Target, a dirigent protein (possibly a single domain of it): MVKQYPHYLFAVNSGKESVQDENGNWTESQESVELVSMCREETNGRGSEVQVAGGTFYRFTSLIQLPKGASRVEVGTSVFVAGNADGSGVRVQGRVLKFDVGQIHSRLWI

Starting binder, a nanobody (VHH): QVQLVESGGALVQPGGSLRLSCAASGFTDILYTYRWYRQAPGKEREWVAGISGLDGDTKYEDSVKGRFTISRDDARNTVYLQMNSLKPEDTAVYYCAKIRLHVGRPPDYYWGQGTQVTVSS

Structure prediction before any mutation:
């Protein structure tokens, strides 16, 4: 069976400024990794560019196709795509350059 | 198995500099963060700085901003803490930690044994 979305997109939420725990210790906020959606990662073999907010064009590493209704990912968020749902088998990583919601699917460039 | 070995701790005078190293072995996955912590005598261990394995983003505790710099050398699987303008209150055992991130559950922490930094005239 050929899967339309054979890959998995994860968002990495960076730690923030120091926080004090219940024992009075200062720590950085915990980073977390969340599964966003199944996806299809397509490497930018042609070196195409994408126009981002403000009109600038950037060469992207990959285009990531997402099913309709997938949660939006903020521009600048650190993400990676893996072959497995547990996050193993990393294919690509980067920061989100652009996120577009389409009628059939959403698209994300990194 | 993840193993961390810190080095570079020494006795220095106020205003001096040191560079700590943390040689890591084990996972080569990008789902991790390196952090430096320190513990002064009679005090709780505190976070000092962190650097993400994914994107190299760095964060610092307020009292060390502008004086300390965390960096990494991926080829050597080593993380560094450059400490400048050292003060007596920086005296502590410094610990390197590798934090493995997991999808949907708390991270795992792996600790080194620590290296002593003493700032005294």
């Amino acid at each position: 069976m050929v899967k339309q979305y054979p890959h998995y997109l994860f968002a990495v939420n960076s730690g923030k400024e120091s926080v004090q725990d219940e024992n009075g210790n200062w720590t950085e906020s915990q980073e977390s990794v969340e599964l966003v959606s199944m996806c299809r990662e397509e490497t930018n073999g042609r070196g195409s560019e994408v126009q981002v907010a403000g009109g600038t064009f950037y060469r992207f590493t990959s285009l990531i196709q997402l099913p309709k209704g997938a949660s939006r990912v903020e521009v600048g968020t650190s993400v990676f795509v893996a072959g497995n749902a547990d996050g193993s088998g990393v294919r690509v990583q980067g920061r989100v350059l652009k996120f577009d919601v389409g009628q059939i699917h959403s698209r994300l460039w990194i | 198995q993840v193993q961390l070995v810190e080095s570079g701790g020494a006795l220095v005078q106020p205003g001096g500099s040191l560079r700590l190293s943390c040689a890591a072995s084990g996972f080569t996955d990008i789902l991790y963060t390196y952090r430096w912590y320190r513990q002064a005598p009679g005090k709780e261990r505190e976070w000092v700085a962190g650097i993400s394995g994914l994107d190299g983003d760095t964060k610092y505790e307020d009292s060390v901003k502008g004086r300390f710099t965390i960096s990494r050398d991926d080829a050597r699987n080593t993380v560094y803490l450059q400490m400048n303008s050292l003060k007596p209150e920086d005296t502590a055992v410094y610990y390197c930690a590798k934090i493995r991130l997991h999808v949907g559950r708390p991270p795992d922490y792996y600790w080194g044994q620590g290296t002593q930094v003493t700032v005294s005239s």

The modelled site lies mostly on strands of the target, with some adjoining loops. It combines hydrophobic residues (F10, V12, V33, F80, V90), polar ones (S14, S32, S78, Q93) and charged ones (K16, E17, E31, D86, R95). All structures and binding effects described here come from computation, not measurement. Numbering is sequential along each chain and follows no antibody scheme. The starting nanobody, which serves as the first lead, cannot be placed reliably on the target.

Round 1 changes R to I at position 100 and H to Y at position 102, both in the binder's CDR3. Following these substitutions, the complex is predicted to be less stable. Neither design has a dependable pose, so contacts offer no explanation.

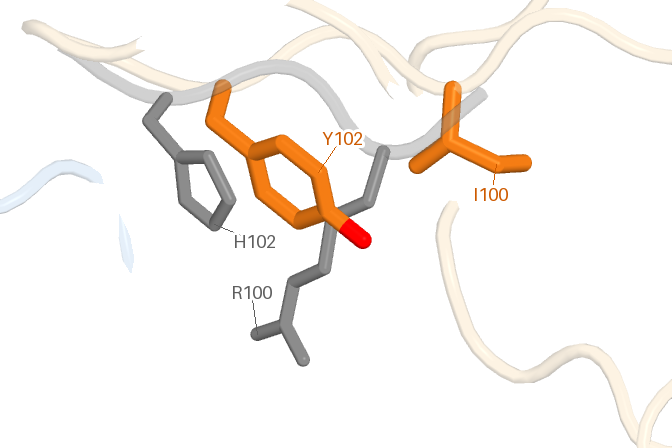
R to I at position 100 and H to Y at position 102, with old side chains gray and new ones orange; target residues, blue in close-ups, are too distant to appear. In every panel, a dashed line is a polar contact in that particular model; the text follows the consensus of the predictions, so the two can differ.

Round 2 changes D to F at position 29 in CDR1, trading a small acid for an aromatic ring. For predicted binding, this substitution is detrimental. The placement remains uncertain, as does the cause.

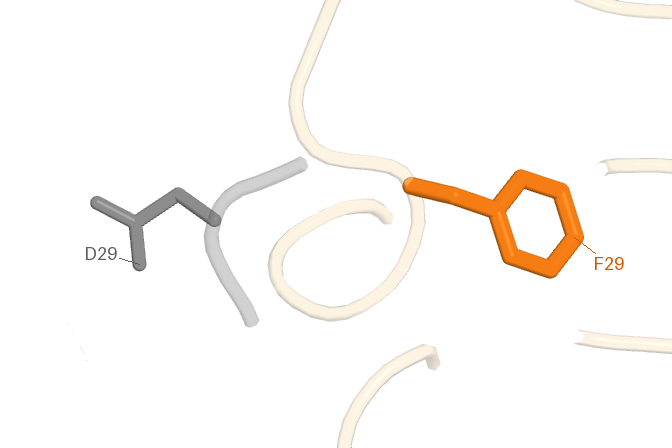
D to F at position 29, with the old binder laid onto the new pose and no target residue nearby.

Round 3 combines D to S at position 29, I to V at 99, R to P at 100 and H to Y at 102. The variant shows a computed loss in affinity, again without a trustworthy pose. The starting sequence remains the current lead.

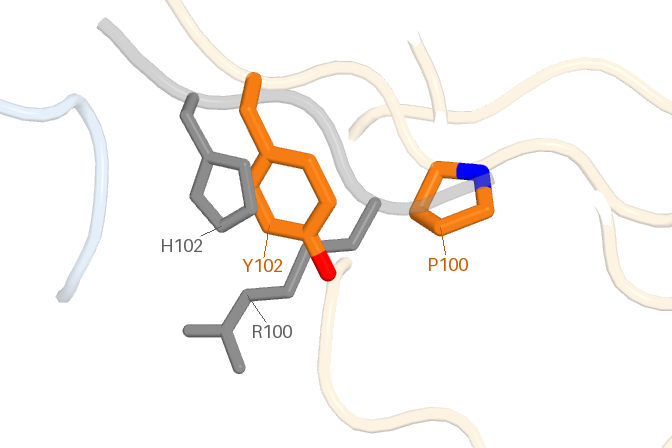
R to P at position 100 and H to Y at position 102, with no target residue in range.

Round 4 changes I to H at position 99 in CDR3. Following this substitution, the modelled complex is more stable, and the variant becomes the current lead. The binder now takes a defined position, with H99 hydrogen-bonding to target E31. Histidine can donate a hydrogen bond to a carboxylate where isoleucine cannot, which probably helps anchor the loop.

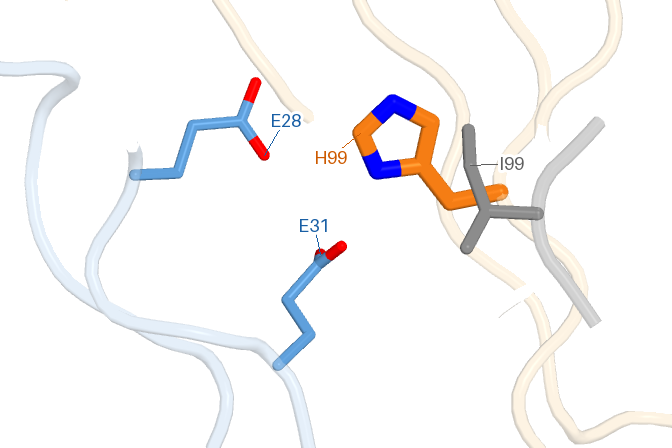
I to H at position 99, with target E28 and E31.

Round 5 changes D to E at position 57 in CDR2, where the aspartate forms a salt bridge with target R95. For predicted binding, the substitution is about neutral, and it is not kept. The longer E57 rests against R95 without the salt bridge, while binder W47 and K59 gain contact with target K16. These changes may offset each other.

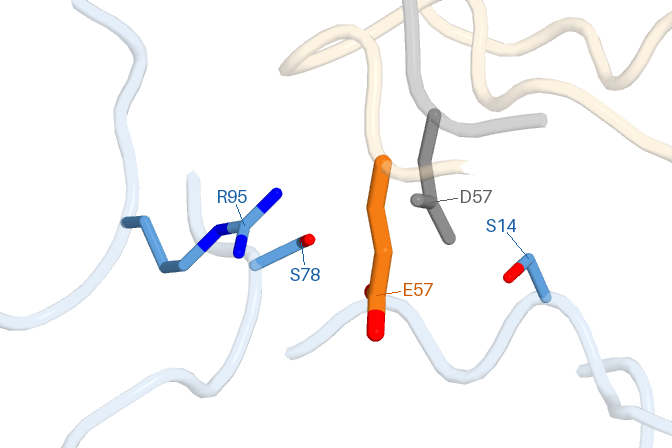
D to E at position 57, with target S14, S78 and R95.

Round 6 changes H to V at position 99, the hydrogen-bonding partner of target E31. The variant shows a predicted loss in affinity and is dropped. Its placement is uncertain, plausibly because valine, like isoleucine, has no polar group to offer E31.

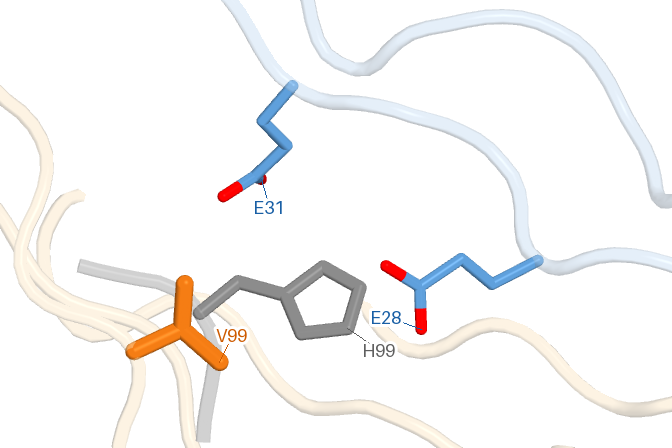
H to V at position 99, with target E28 and E31.

Round 7 changes L to S at position 54 and K to Q at 59, both in CDR2. L54 lies against target V12, S78, F80 and Q93, with a backbone hydrogen bond to Q93, and K59 touches target G15. Following these substitutions, the complex is predicted to be far less stable, and the lead stands. No reliable pose remains. Loss of leucine's hydrophobic bulk is a plausible cause, but the two effects cannot be separated.

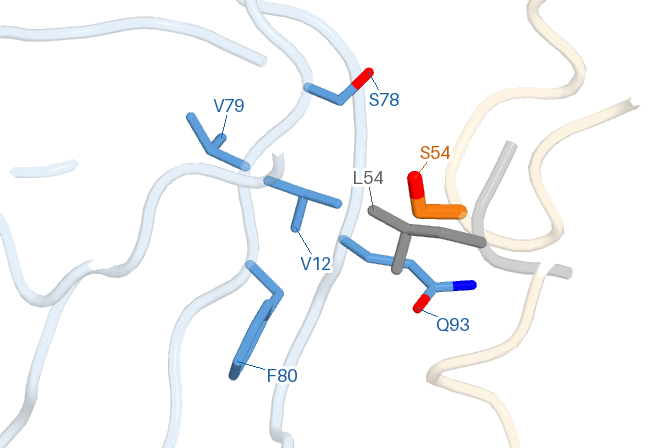
L to S at position 54, with target V12, S78, F80 and Q93.

Round 8 combines D to S at position 29, G to L at 50, D to E at 57 and R to I at 100. Of the old residues, only D57 has a steady contact, its salt bridge to target R95. For predicted binding, the set is beneficial, and all four enter the current lead.

L50 now lies against target K16, as does the binder's framework W47. E57 bridges to target R95, although it sits near the like charge of target E17, while S29 and I100 make no lasting contact. Binder R35 gains a hydrogen bond to the target's S14 backbone, and binder P107 meets target E31. Binder T33 loses its hydrogen bond to E31, and W47 leaves target S18. Leucine may help by covering the aliphatic stem of the lysine, but its share is not isolated.

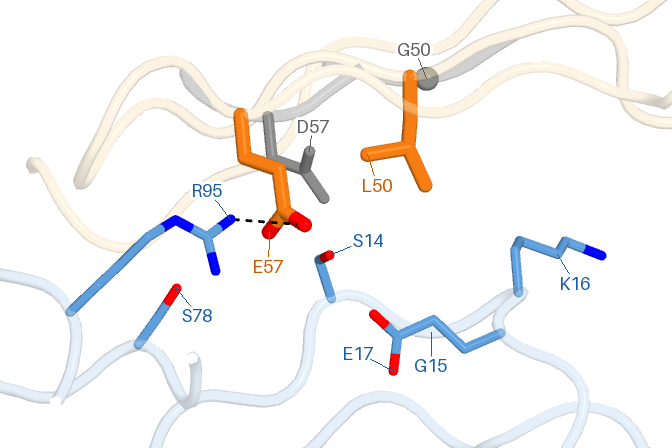
G to L at position 50 and D to E at position 57, with target S14, K16, E17 and R95.

Round 9 combines T to R at position 33, L to I at 54, H to Q at 99 and H to Y at 102. T33 and H102 only graze the target, whereas L54 contacts target V12, F80 and Q93, and H99 bonds to target E31. The variant shows a large computed loss in affinity and is set aside. It cannot be placed reliably, perhaps because two well-engaged residues change at once.

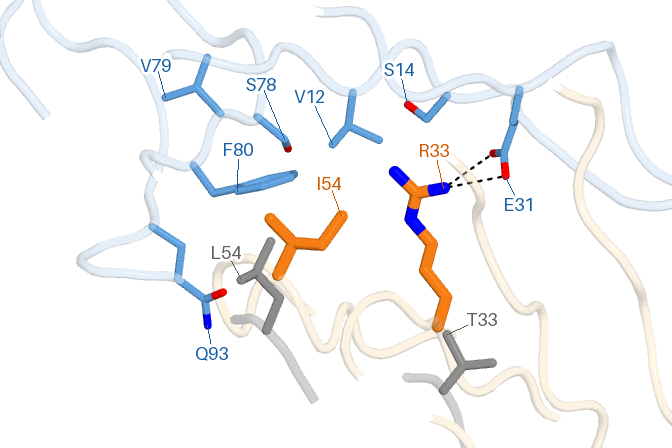
T to R at position 33 and L to I at position 54, with target V12, S14, E31, F80 and Q93.

Round 10 combines L to K at position 31, R to P at 35, K to Y at 59 and Y to R at 109. L31 touches target F80, and R35 bonds to target S14 and E31. K59 bonds to target S14, G15 and E17, while Y109 just brushes target E31. Following these substitutions, the modelled complex is far less stable, and none is kept. The pose is unresolved. Two lost salt bridges, a charge beside F80 and proline's backbone constraints could each contribute.

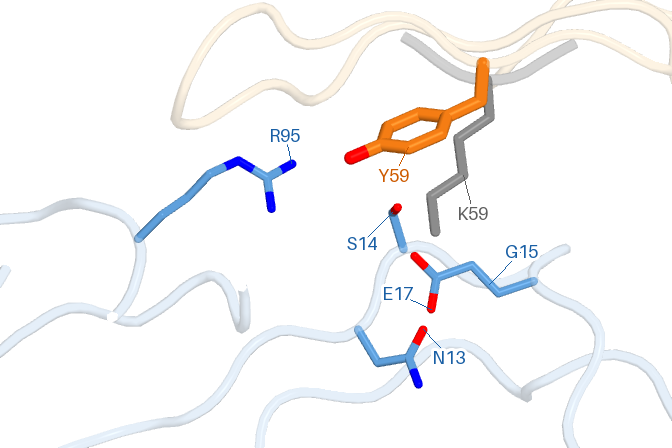
K to Y at position 59, laid onto the earlier pose, with target S14, G15, E17 and R95.

Round 11 changes Y to A at position 32 in CDR1 and G to V at 53 in CDR2. Neither old residue touches the target consistently. For predicted binding, the pair is strongly beneficial, and the variant becomes the current lead. The new residues make no steady contact either, but binder I30 gains target F80 and binder L101 gains target S32, while binder P107 leaves target E31. The benefit is probably indirect, through loop shape, and cannot be assigned to either substitution alone.

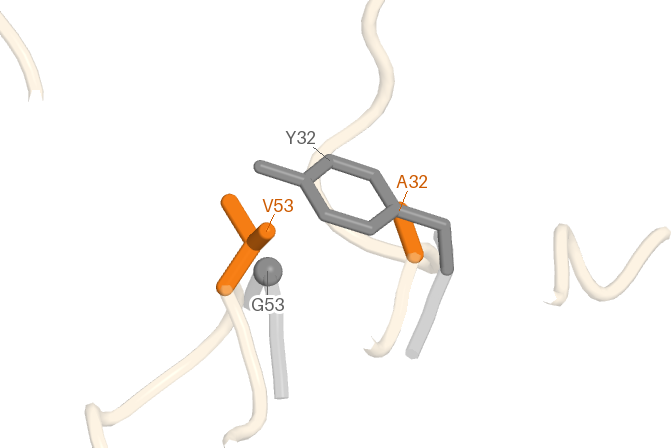
Y to A at position 32 and G to V at position 53, with no target residue close enough to draw.

Round 12 changes H to V at position 99 in this new background, where the histidine still rests on and hydrogen-bonds to target E31. The variant shows a predicted loss in affinity, so H99 stays. V99 scarcely reaches E31, and binder L101 loses target S32. As in round 6, the missing hydrogen bond is the likely reason.

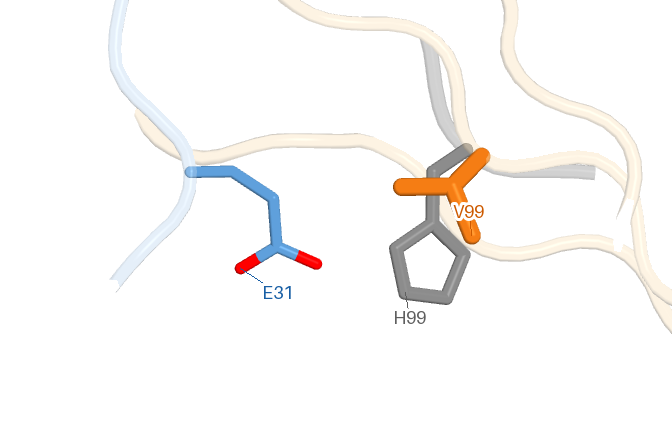
H to V at position 99, with target E31.

Round 13 restores two starting residues, changing A to Y at position 32 and H to I at 99. A32 has no steady contact, while H99 engages target E31. Following these reversions, the complex is predicted to be far less stable, and the lead is unchanged. The pose is no longer defined. The result fits a need for a polar residue at 99, though the returning tyrosine may add to it.

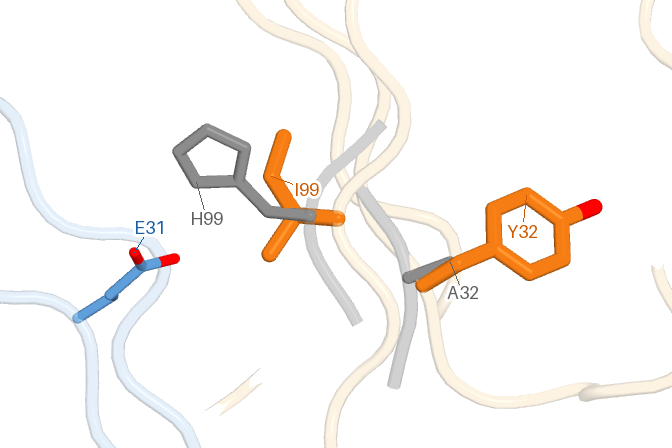
A to Y at position 32 and H to I at position 99, laid onto the earlier pose, with target E31.

Round 14 combines R to D at position 35, L to Q at 50, D to A at 55 and V to L at 103. R35 bonds to target S14 and E31, and L50 covers target K16. D55 bonds to target S78 and R95, and V103 sits against target F10, V33 and D86. For predicted binding, the set is strongly detrimental and is discarded. No dependable pose emerges. Removing two salt bridges and putting an acid near E31 are reasonable suspects.

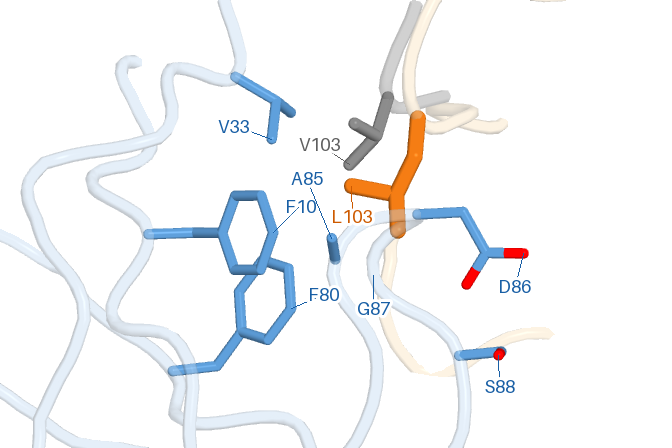
V to L at position 103, laid onto the earlier pose, with target F10, V33, F80 and D86.

Round 15 changes R to L at position 35 and L to F at 50. R35 links the target's S14 backbone and E31, while L50 contacts target K16. The variant shows a large computed loss in affinity and is not adopted. F50 lies against target S14 and K16, but L35 only grazes K16. Binder K59 loses its hydrogen bonds to target S14 and G15, and binder E57 approaches the like-charged target E17. Added hydrophobic contact apparently cannot replace this polar network.

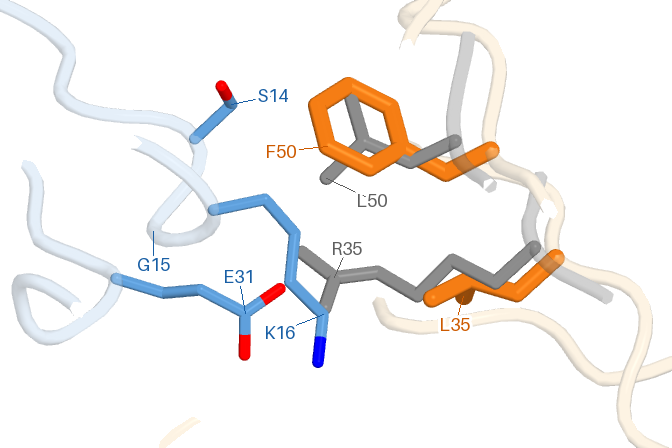
R to L at position 35 and L to F at position 50, with target S14, G15, K16 and E31.

Round 16 reverts A to Y at position 32, L to G at 50, E to D at 57 and H to I at 99. A32 has no steady partner, L50 touches target K16, E57 engages target S14 and R95, and H99 bonds to target E31. Following these substitutions, the modelled complex is far less stable, and the lead stands. Placement is unreliable. Round 13 gives a large loss with just two of these reversions, so little follows about positions 50 and 57.

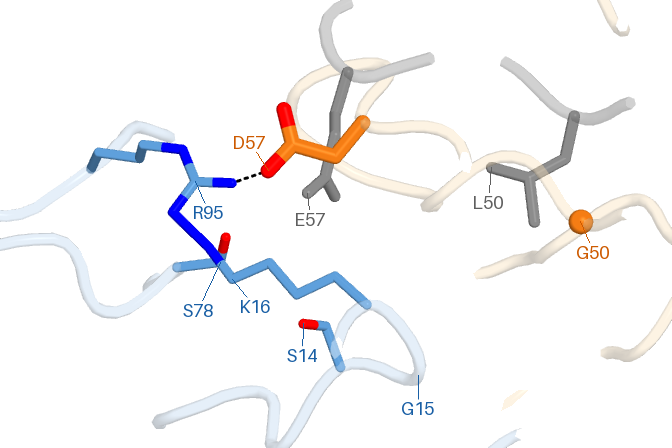
L to G at position 50 and E to D at position 57, with target S14, K16 and R95.

Round 17 changes L to F at position 54, where leucine sits against target V12, S78 and Q93. For predicted binding, the substitution is detrimental, and leucine stays. F54 keeps those partners, adds target V79 and F80, and makes a backbone hydrogen bond to Q93. However, binder I30 loses F80, and binder K59 loses its hydrogen bond to target S14. The larger ring seems to gain contact at its neighbours' expense.

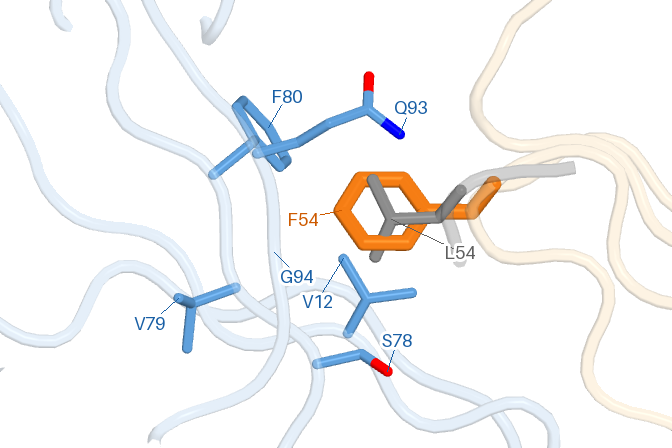
L to F at position 54, with target V12, S78, V79, F80 and Q93.

Round 18 combines I to T at position 30, L to H at 31, L to H at 54 and L to T at 101. Together the old residues cover a target surface that includes V12, V33, F80, V90 and Q93. The variant shows a large predicted loss in affinity and is rejected. It has no settled pose, probably because the more polar side chains suit this largely hydrophobic patch poorly.

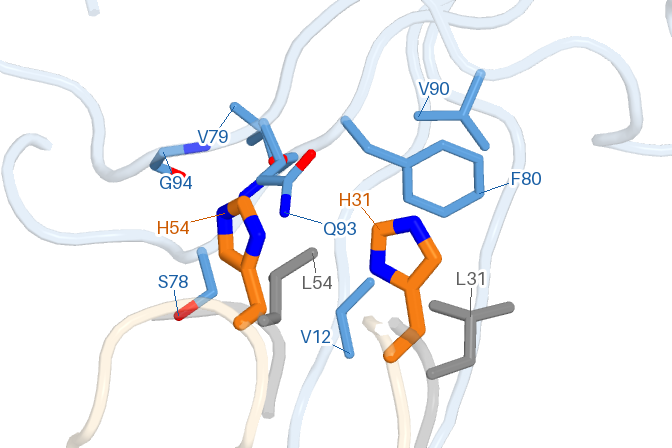
L to H at positions 31 and 54, laid onto the earlier pose, with target V12, F80, V90 and Q93.

Round 19 changes R to T at position 35, where arginine forms a salt bridge with target E31 and a hydrogen bond to the target's S14 backbone. Following this single substitution, the complex is predicted to be far less stable, so R35 stays. The binder can no longer be placed with confidence. Threonine is short and uncharged, and the result suggests that arginine's reach and positive charge matter. The losses with proline, aspartate and leucine here agree, although those come with other changes.

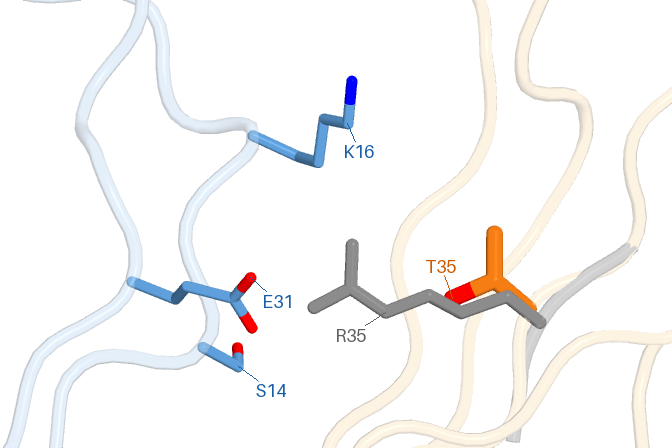
R to T at position 35, laid onto the earlier pose, with target S14, K16 and E31.

The best design overall is the lead from round 11: QVQLVESGGALVQPGGSLRLSCAASGFTSILATYRWYRQAPGKEREWVALISVLDGETKYEDSVKGRFTISRDDARNTVYLQMNSLKPEDTAVYYCAKHILHVGRPPDYYWGQGTQVTVSS

It carries H99 from round 4, S29, L50, E57 and I100 from round 8, and A32 and V53 from round 11. Its predicted binding is far better than that of the start, and its interface is modelled with moderate confidence.

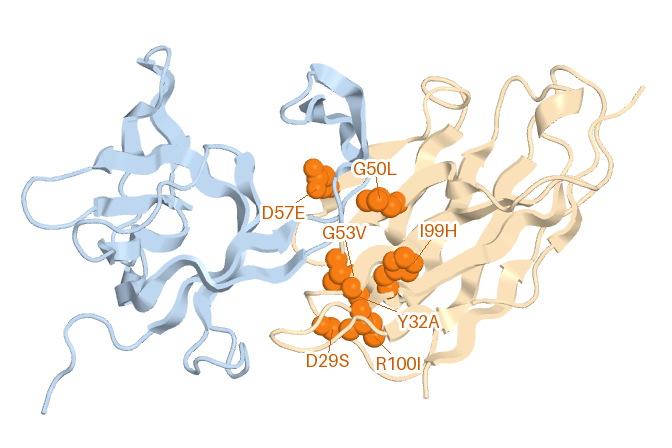
The whole final complex, with the target pale blue, the binder pale orange and side chains that differ from the start as orange spheres.

Against this target, the predictions favor a binder that meets target E31 with a long, positive side chain at position 35 and a hydrogen-bonding histidine at 99. Single substitutions support both choices, as well as leucine over phenylalanine at 54. The models also favor aliphatic residues at binder positions 30, 31, 101 and 103, which join L54 over target F10, V12, V33, F80 and V90. Binder W47 and L50 cover target K16, the acids D55 and E57 lie against target R95, and K59 hydrogen-bonds to target S14 and G15. Support for these further positions rests on contacts and combined substitutions, and D and E perform similarly when compared alone at 57. Binder A32 and V53 are best kept together despite making no steady contact. The predictions disfavor short or uncharged residues at 35, aliphatic ones at 99, extra bulk at 54, and making the binder's hydrophobic face broadly polar.